Target, a glutaredoxin domain-containing protein: MSAREVKVYSTPTCPWCRKVKQFFEDNGIEYKDFNVAEDSAAREEMINKCKQLAVPTICIDGEVIVGFNEAQLKEKLGL

Starting antibody Fv: VH: EVKLVESGGGLVKPGGSLKLSCTASGITLSKDRMSWVRQIPEKRLEWVASIAFLGITHYPDSVKGRFTISRDNVRNILYLQMSSLRSEDTALYYCARLGDESYWGQGTLVTVSS VL: DIVMTQAAFSNPVTLGTSASISCRSTKSLEDSYSDLVFYWYLQKPGQSPQLLIYQATKRASGVPDRFSSSGSGTDFTLRISRVEAEDVGVYYCAQDDQESVTFGGGTKLEIK

Predicted complex (target, then binder):
Amino acid sequence: MSAREVKVYSTPTCPWCRKVKQFFEDNGIEYKDFNVAEDSAAREEMINKCKQLAVPTICIDGEVIVGFNEAQLKEKLGL
Amino acid sequence: EVKLVESGGGLVKPGGSLKLSCTASGITLSKDRMSWVRQIPEKRLEWVASIAFLGITHYPDSVKGRFTISRDNVRNILYLQMSSLRSEDTALYYCARLGDESYWGQGTLVTVSS
Amino acid sequence: DIVMTQAAFSNPVTLGTSASISCRSTKSLEDSYSDLVFYWYLQKPGQSPQLLIYQATKRASGVPDRFSSSGSGTDFTLRISRVEAEDVGVYYCAQDDQESVTFGGGTKLEIK
């Protein structure tokens, strides 16, 4: 059982966003990527639900991680 | 083709105010971080303001509290409101998109002199 | 605060020979992330700055492969093999972590 929901709110031009997605791919973590520059519903979700105005914002089962924090991501994901 | 064009520079007395504009075409200013960078004559580049994708702003200590970056997303214009100007603010001011793919305007000259 | 230090002038070079330009930072942002935040720019006479190198080692679009950058942490070097007249200008290093930007003082490439 591991119905872990990983969401990444990103833009195409964000170097840290590319870094976090590469980290997930290198570690075999499934994630859903939301381009908040183009997807207004995802942008509103990031702002209103996650309470964040900066990319990348990562939501893991409702918990919010702001920016690429490798140590925090590893701890949360049991890596 | 991306084009950034600055305007609004000029001569101003110390303590004065000036608002710079940067008109953009070929990119949408609201979808990316935008910056102002100034160049003191001959050599030094100094970053002075950035506005991130969703409006978070950043400034170095040298201008914090005196300069305000903003943008008009409908007209696709970036602004720099400068106040409490000092002689050391004399520089050529560039509108720029920095990062892994960069674009710079030609600059607009601000001269702060009595 | 980060200070980026460059010599104001390169050693003068003969056309067709190699040049090196050094940049030293007073503090690394993060060793594992230095490649994301380090840039080189060229400002040719009478022009706006243009990007040469991003992510510490990657050449920007249109930059010839005779430009290369190496280093990590606090010390970075831009190398220009087979210097051409069009390479004349001022070379700036920069650190840009998306929240603040610091430029070096610039190094003027001189041709003998």
């Amino acid at each position: 059982m591991s119905a872990r929901e990983v969401k990444v709110y990103s833009t195409p031009t964000c170097p840290w966003c590319r870094k976090v997605k590469q980290f997930f791919e290198d570690n075999g973590i499934e994630y859903k990527d939301f381009n908040v520059a183009e997807d207004s519903a995802a942008r509103e979700e990031m702002i209103n639900k996650c309470k964040q105005l900066a990319v990348p914002t990562i939501c893991i089962d409702g918990e919010v991680i702001v920016g690429f924090n490798e140590a925090q991501l590893k701890e949360k994901l049991g890596l | 083709e991306v084009k950034l064009v600055e305007s609004g520079g000029g001569l101003v007395k110390p303590g004065g105010s000036l608002k710079l504009s940067c008109t953009a075409s070929g990119i949408t200013l609201s979808k990316d971080r935008m910056s102002w960078v100034r160049q003191i004559p001959e050599k030094r580049l100094e970053w002075v303001a950035s506005i991130a994708f969703l409006g978070i702003t950043h400034y170095p200590d040298s201008v914090k509290g005196r300069f305000t970056i903003s943008r008009d997303n409908v007209r696709n214009i970036l602004y720099l409101q400068m106040s409490s100007l000092r002689s050391e603010d004399t520089a050529l001011y560039y509108c720029a998109r920095l990062g892994d793919e960069s674009y710079w305007g030609q600059g607009t000259l601000v001269t702060v002199s009595s | 605060d980060i200070v980026m230090t460059q010599a104001a002038f390169s050693n003068p070079v003969t056309l067709g020979t190699s040049a090196s330009i050094s940049c030293r930072s007073t503090k690394s942002l993060e060793d594992s992330y230095s490649d994301l935040v380090f840039y080189w720019y060229l400002q040719k006479p009478g022009q706006s700055p243009q990007l040469l190198i991003y992510q510490a080692t990657k050449r920007a679009s249109g930059v010839p492969d005779r430009f290369s950058s190496s280093g990590s942490g606090t010390d970075f070097t831009l190398r220009i093999s087979r210097v051409e007249a069009e390479d004349v200008g001022v070379y700036y290093c920069a650190q840009d972590d998306q929240e603040s930007v610091t430029f070096g003082g610039g190094t003027k490439l001189e041709i003998k």

Residues are numbered sequentially along each chain. Binder residues are marked VH or VL, and all others belong to the target. Every structure and binding outcome here was predicted by computation, not measured.

The site combined a nonpolar patch around P15, W16 and F68, the basic residues R18 and K19, and a surface including V36, R43, I47 and L53. At the start, VL Y33, VL V37 and VL Q98 covered W16, VH D100 paired with R18, and VH F53 and VH L54 both met R43. Each design was compared with its parent, the best design up to that point.

## Design 1

The VH F53Y mutation severely compromised predicted affinity. In CDR-H2, the phenylalanine had rested against T11, V36, A37 and R43. The variant could not be placed reliably, perhaps because the added hydroxyl lacked room or a hydrogen-bond partner.

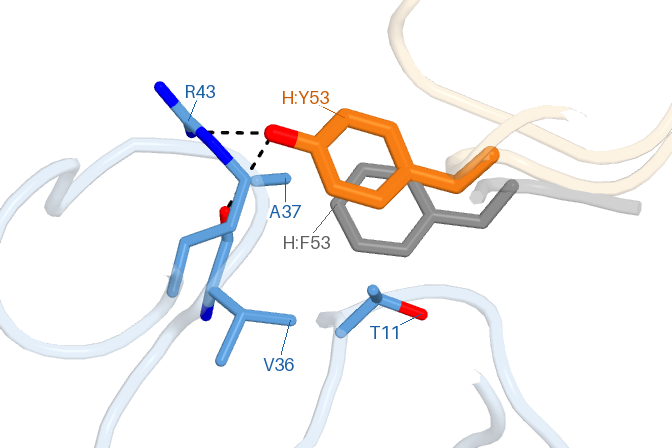
VH F53Y with T11, V36, A37 and R43, showing the old side chain in gray, the new in orange and target residues in blue. Throughout, dashed lines are the polar contacts of just the one model drawn; the text counts only contacts that most of the models share.

## Design 2

The binder received VH G99D/VL Q98M, and predicted binding declined. VH G99 in CDR-H3 had made no stable target contact, while VL Q98 in CDR-L3 had lain against P15 and W16. No dependable complex emerged, and this design alone could not separate the two effects.

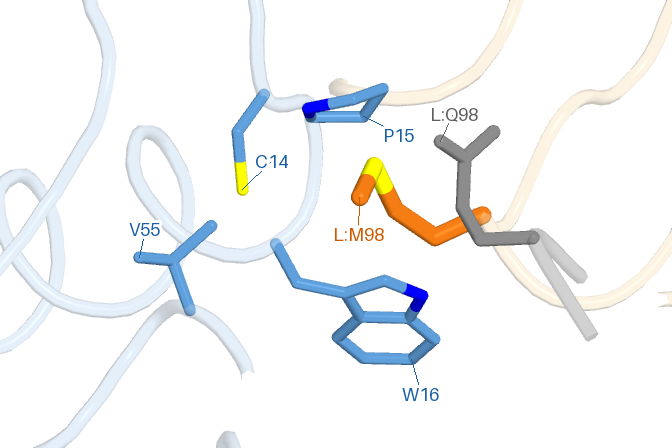
VL Q98M with C14, P15, W16 and V55.

## Design 3

In silico, VH D32K/VL Y33L lowered affinity sharply. VH D32 in CDR-H1 had hydrogen-bonded to T13, and VL Y33 in CDR-L1 had contacted W16 and F68. The new binding mode was uncertain; the charge reversal, the loss of the aromatic ring or both could have been responsible.

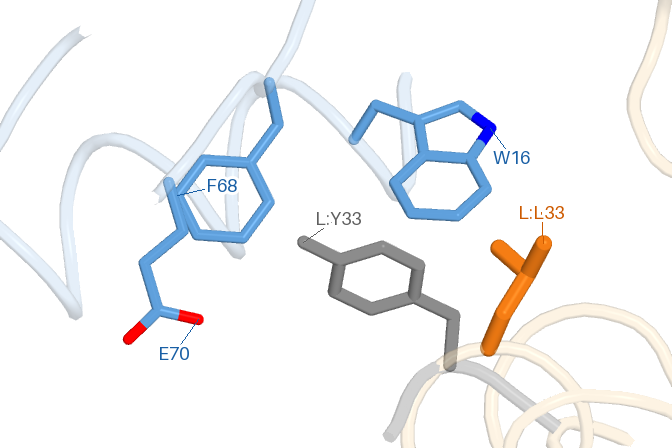
VL Y33L, overlaid on the parent's pose, with W16, F68 and E70.

## Design 4

The VH D100N mutation greatly weakened predicted affinity and left no trustworthy pose. This CDR-H3 aspartate had formed a salt bridge with R18. Asparagine has almost the same shape but is neutral, suggesting that the charge itself mattered.

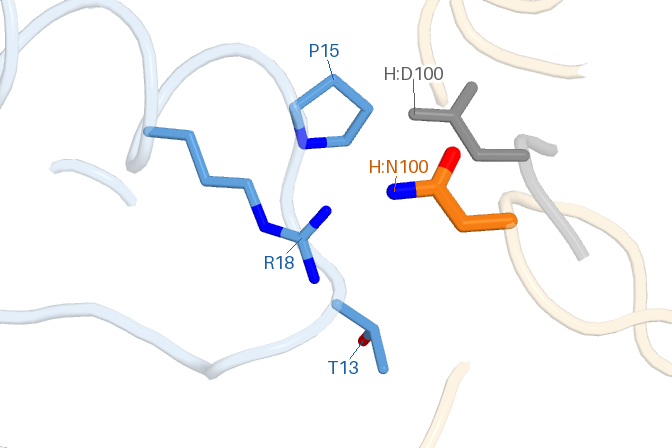
VH D100N with T13, P15 and R18.

## Design 5

VH L54K was introduced in CDR-H2, and the outcome was a steep decline in modelled binding. Leucine had nestled against R43, I47 and L53. The variant's position was unresolved, but lysine was probably ill suited to two hydrophobic neighbours and another positive charge.

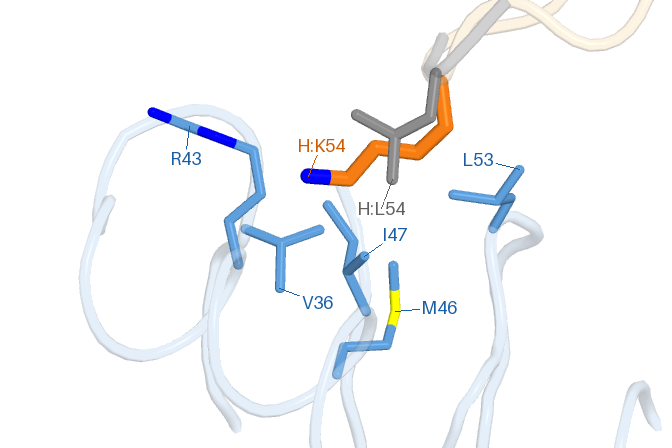
VH L54K, overlaid on the parent's pose, with V36, R43, M46, I47 and L53.

## Design 6

By computation, VL Q55E raised affinity. The CDR-L2 glutamine had only grazed R18, whereas glutamate formed a salt bridge with it, a plausible source of the gain. VL L36 also acquired contact with P15. This design became the parent.

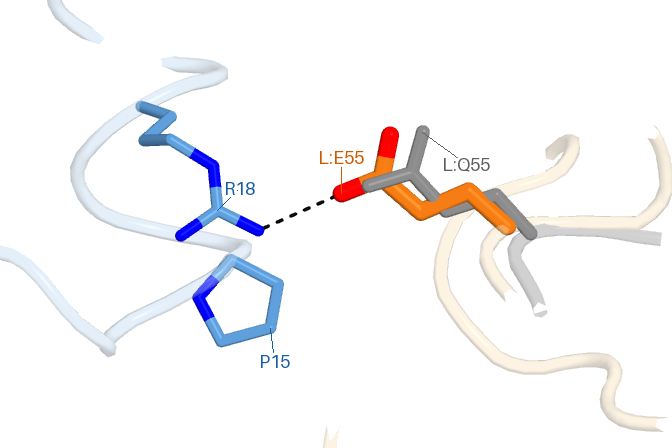
VL Q55E with P15 and R18.

## Design 7

The VH L54V/D100Y mutations severely compromised predicted affinity, and the complex could not be modelled with confidence. Valine shortened the side chain facing I47 and L53, and tyrosine removed a charge paired with R18. Design 4 suggested that losing this charge could suffice, leaving the effect of valine unknown.

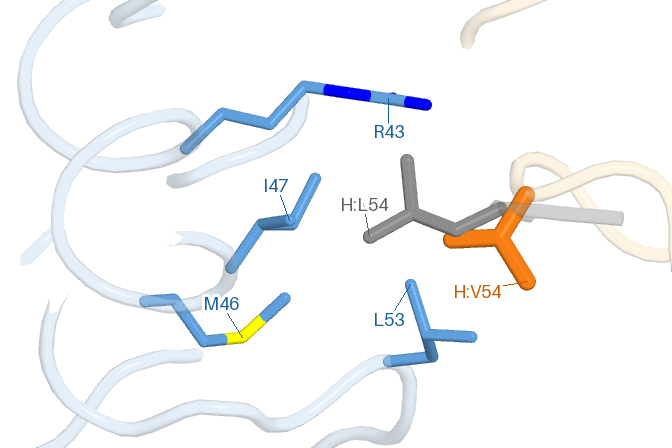
VH L54V with R43, M46, I47 and L53.

## Design 8

The binder received VL L29E/Q98M, and predicted binding improved. VL position 29 in CDR-L1 had no persistent target contact before or after. VL M98 lay against W16 and G67, where glutamine had met P15 and W16.

Elsewhere, VL D31 gained a salt bridge with K19 and contact with F68, although it also approached the like-charged E70. Contacts of VH L54 with R43, VH I56 with A54 and VL L36 with P15 were lost. Both mutations joined VL Q55E in the new parent.

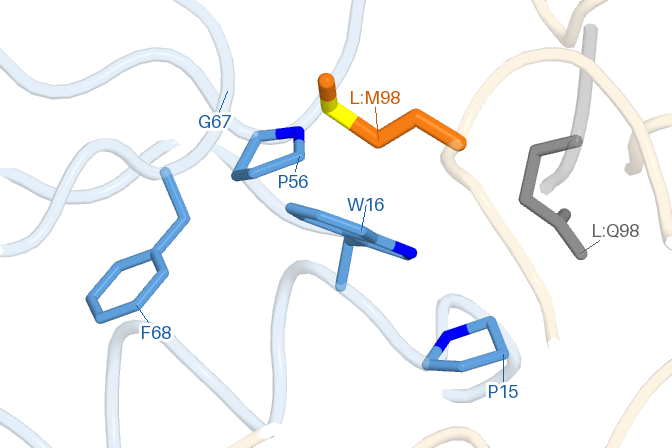
VL Q98M with P15, W16, P56, G67 and F68.

## Design 9

In silico, the reversion VL M98Q left affinity about the same. Glutamine kept the contact with W16 but not G67. The preceding gain therefore probably owed more to VL L29E, perhaps through the shape or charge of CDR-L1. The parent retained methionine.

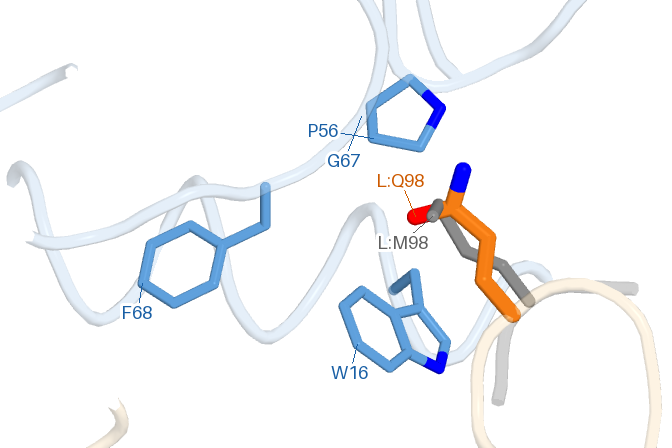
VL M98Q with W16, P56, G67 and F68.

## Design 10

The VH F53T/VL S32T mutations largely spared predicted affinity. VH T53 still touched T11 and A37 but no longer reached V36 or R43. VH L54 exchanged I47 for R43 and M46, possibly compensating for its smaller neighbour. VL T32, which like serine has a hydroxyl, preserved both the backbone and side-chain hydrogen bonds to E70. Neither mutation was carried forward.

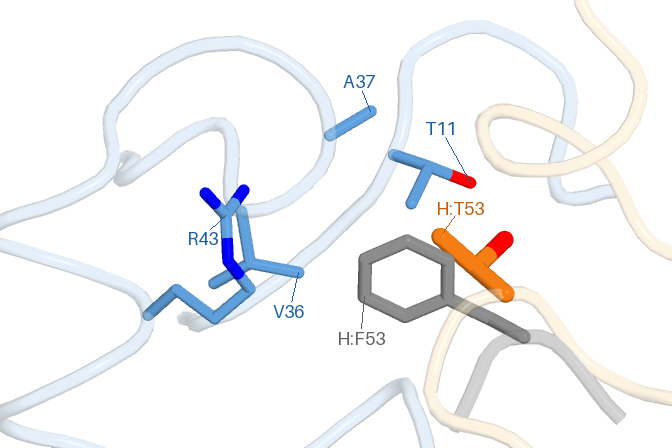
VH F53T with T11, V36, A37 and R43.

## Design 11

VL Y39I was introduced in CDR-L1, and modelled binding fell sharply. Tyrosine had only brushed P15 and R18, and isoleucine made no lasting contact. Despite some new contacts elsewhere, the backbone hydrogen bonds from VL L36 to R18 and VL D96 to W16 disappeared, and VL K58 came close to the like-charged R18. The tyrosine may thus have supported the surrounding loops.

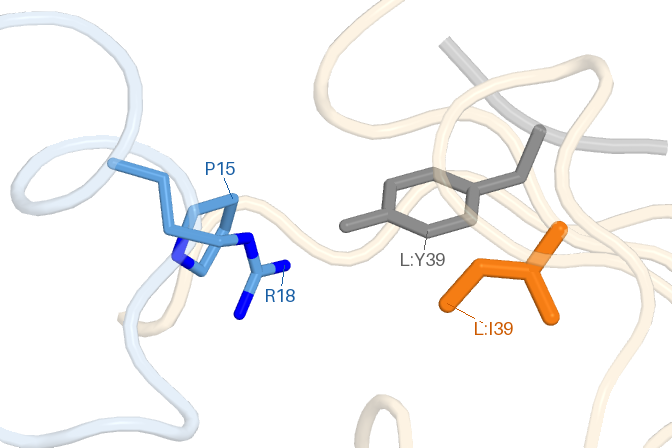
VL Y39I with P15 and R18.

## Design 12

By computation, VL D31S/Y39F greatly lowered affinity. Neither new residue held on to the target, so the salt bridge from VL D31 to K19 and its contact with F68 were gone. Hydrogen bonds from VL S32 to E70 and VL L36 to R18 were also lost. CDR-L1 seemed to have loosened, although neither mutation could be singled out.

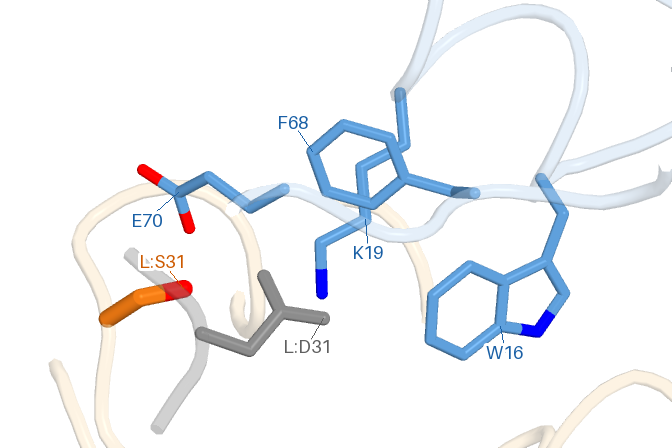
VL D31S with W16, K19, F68 and E70.

## Design 13

The VH F53W/L54M mutations compromised predicted affinity. Tryptophan kept T11, V36 and R43, lost A37 and reached M46 and V55, while methionine met I47 and L53 as leucine had. These contacts did not explain the decline.

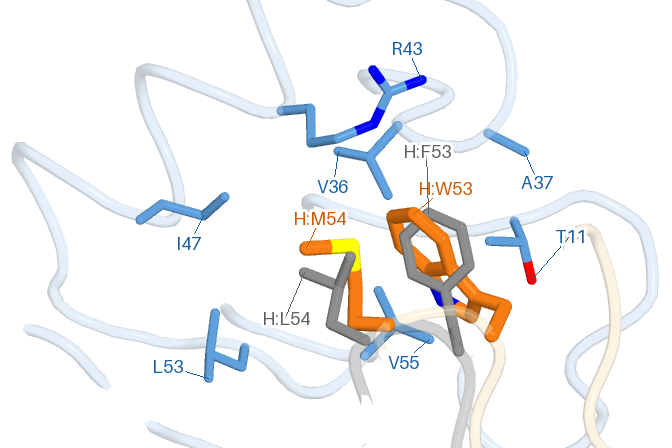
VH F53W/L54M with T11, V36, A37, R43, I47, L53 and V55.

## Design 14

The binder received VL V37Y in CDR-L1, and the outcome was a large drop in predicted binding. Valine had fitted against P15 and K19, whereas tyrosine lay against W16. The Fv shifted, and VL D31 parted from K19 and F68, suggesting that the ring was too bulky for the parent's arrangement.

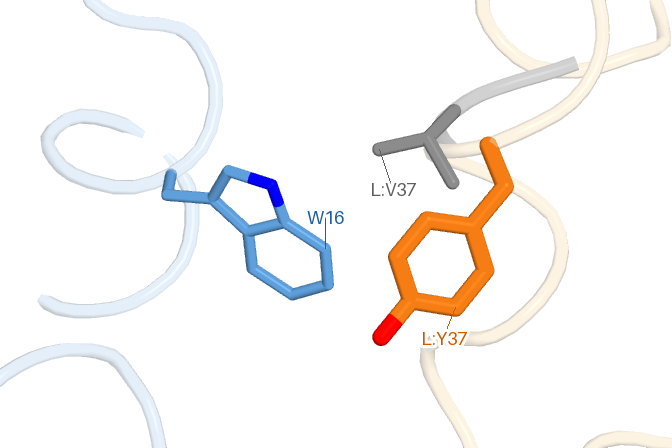
VL V37Y with W16, with the parent overlaid on the new pose.

## Design 15

In silico, VL D97N/M98G lowered affinity. In CDR-L3, VL position 97 remained at the fringe of W16, while glycine gave up methionine's close fit against W16 and G67. The Fv moved, bringing VL S34 and VL D35 to W16 but breaking the salt bridge between VL D31 and K19. Lost bulk, added flexibility or lost charge could each have contributed.

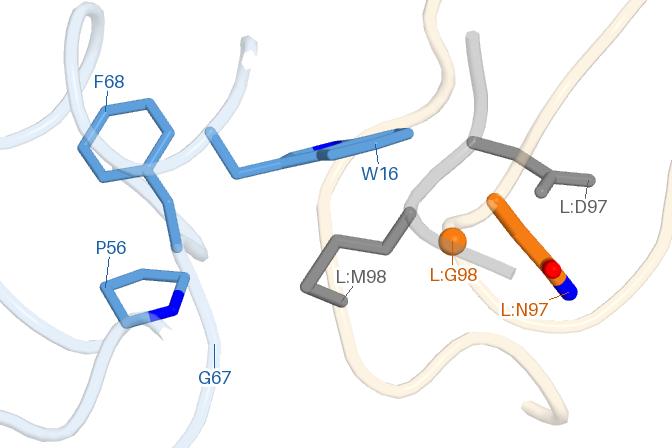
VL D97N/M98G with W16, P56, G67 and F68.

## Design 16

The VL S34V/E55Q mutations boosted predicted affinity. In CDR-L1, serine had skimmed K19, and valine made no consistent target contact. The restored VL Q55 stayed against R18 without the salt bridge. The contacts did not account for the gain, and neither mutation was tried alone in this parent, but the bridge from design 6 appeared dispensable here. This design became the parent.

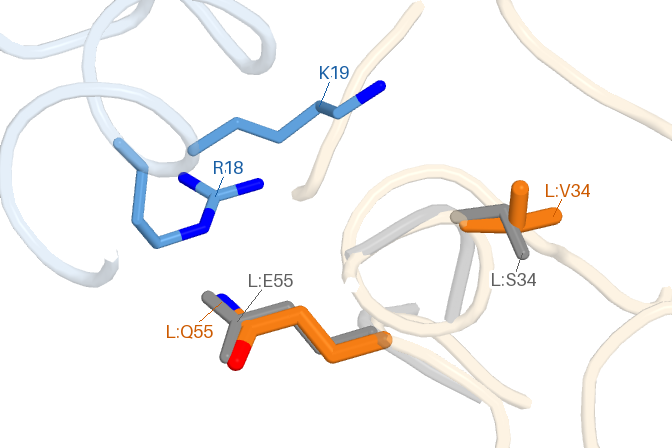
VL S34V/E55Q with R18 and K19.

## Design 17

VH R33D was introduced in CDR-H1, and predicted binding declined. Neither side chain engaged the target steadily, and a new contact between VL L36 and R18 offered no explanation. The charge reversal may have acted indirectly, within the antibody.

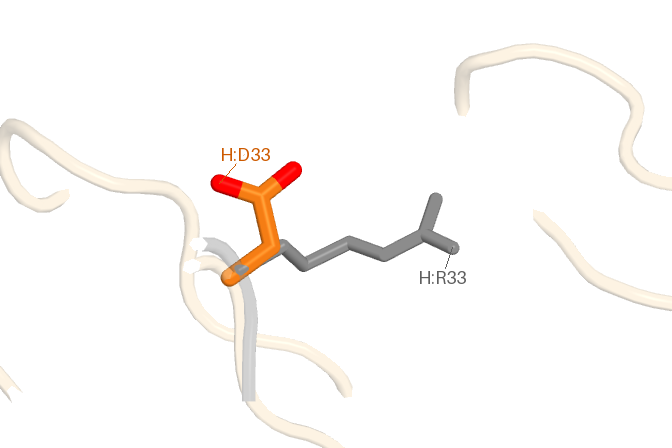
VH R33D, with no target residue close enough to be drawn.

## Final design

Design 16 was the best overall, with a confidently modelled interface and far better predicted binding than the starting Fv. It carried VL L29E/S34V/Q98M, VL position 55 having returned to glutamine.

Final sequence: VH: EVKLVESGGGLVKPGGSLKLSCTASGITLSKDRMSWVRQIPEKRLEWVASIAFLGITHYPDSVKGRFTISRDNVRNILYLQMSSLRSEDTALYYCARLGDESYWGQGTLVTVSS VL: DIVMTQAAFSNPVTLGTSASISCRSTKSEEDSYVDLVFYWYLQKPGQSPQLLIYQATKRASGVPDRFSSSGSGTDFTLRISRVEAEDVGVYYCAQDDMESVTFGGGTKLEIK

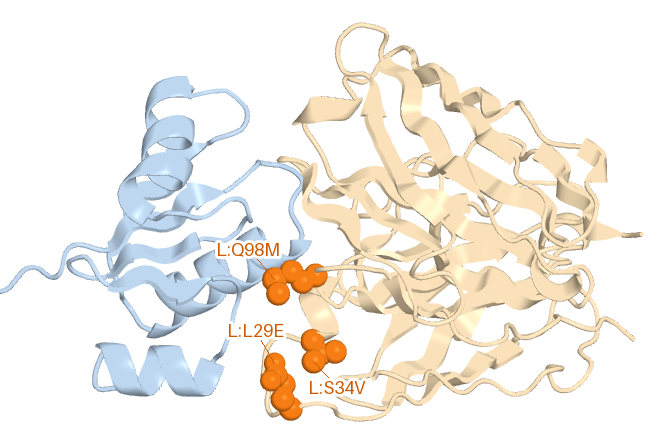
The final complex, with the target in pale blue, the binder in pale orange and side chains differing from the start as orange spheres.

## What the target wants from a binder

The predictions favored acidic side chains opposite the target's basic pair: VH D100 at R18 and, on less direct evidence, VL D31 at K19. A second acid facing R18, at VL position 55, helped early but was not required later. In CDR-H2, they favored VH F53 against T11, V36, A37 and R43, and the nonpolar VH L54 against I47 and L53. Threonine was tolerated at VH position 53 in a double mutant. VH D32 supplied a hydrogen bond to T13.

Around P15 and W16, the favored residues were a compact VL V37, a tyrosine at VL position 39, and methionine or glutamine at VL position 98. In the final model, VL D96 hydrogen-bonded to W16 and VL S32 to E70, while the aromatic VL Y33 lay across K19, Q22, F23 and F68 and hydrogen-bonded to D26. Glutamate at VL position 29 appeared helpful without steady contact of its own.

The predictions argued against neutralizing VH D100, placing lysine at VH position 54, or placing tyrosine at VH position 53 or VL position 37. They also disfavored VL Y39I and VH R33D, a sign that residues with little or no target contact were not necessarily free to change.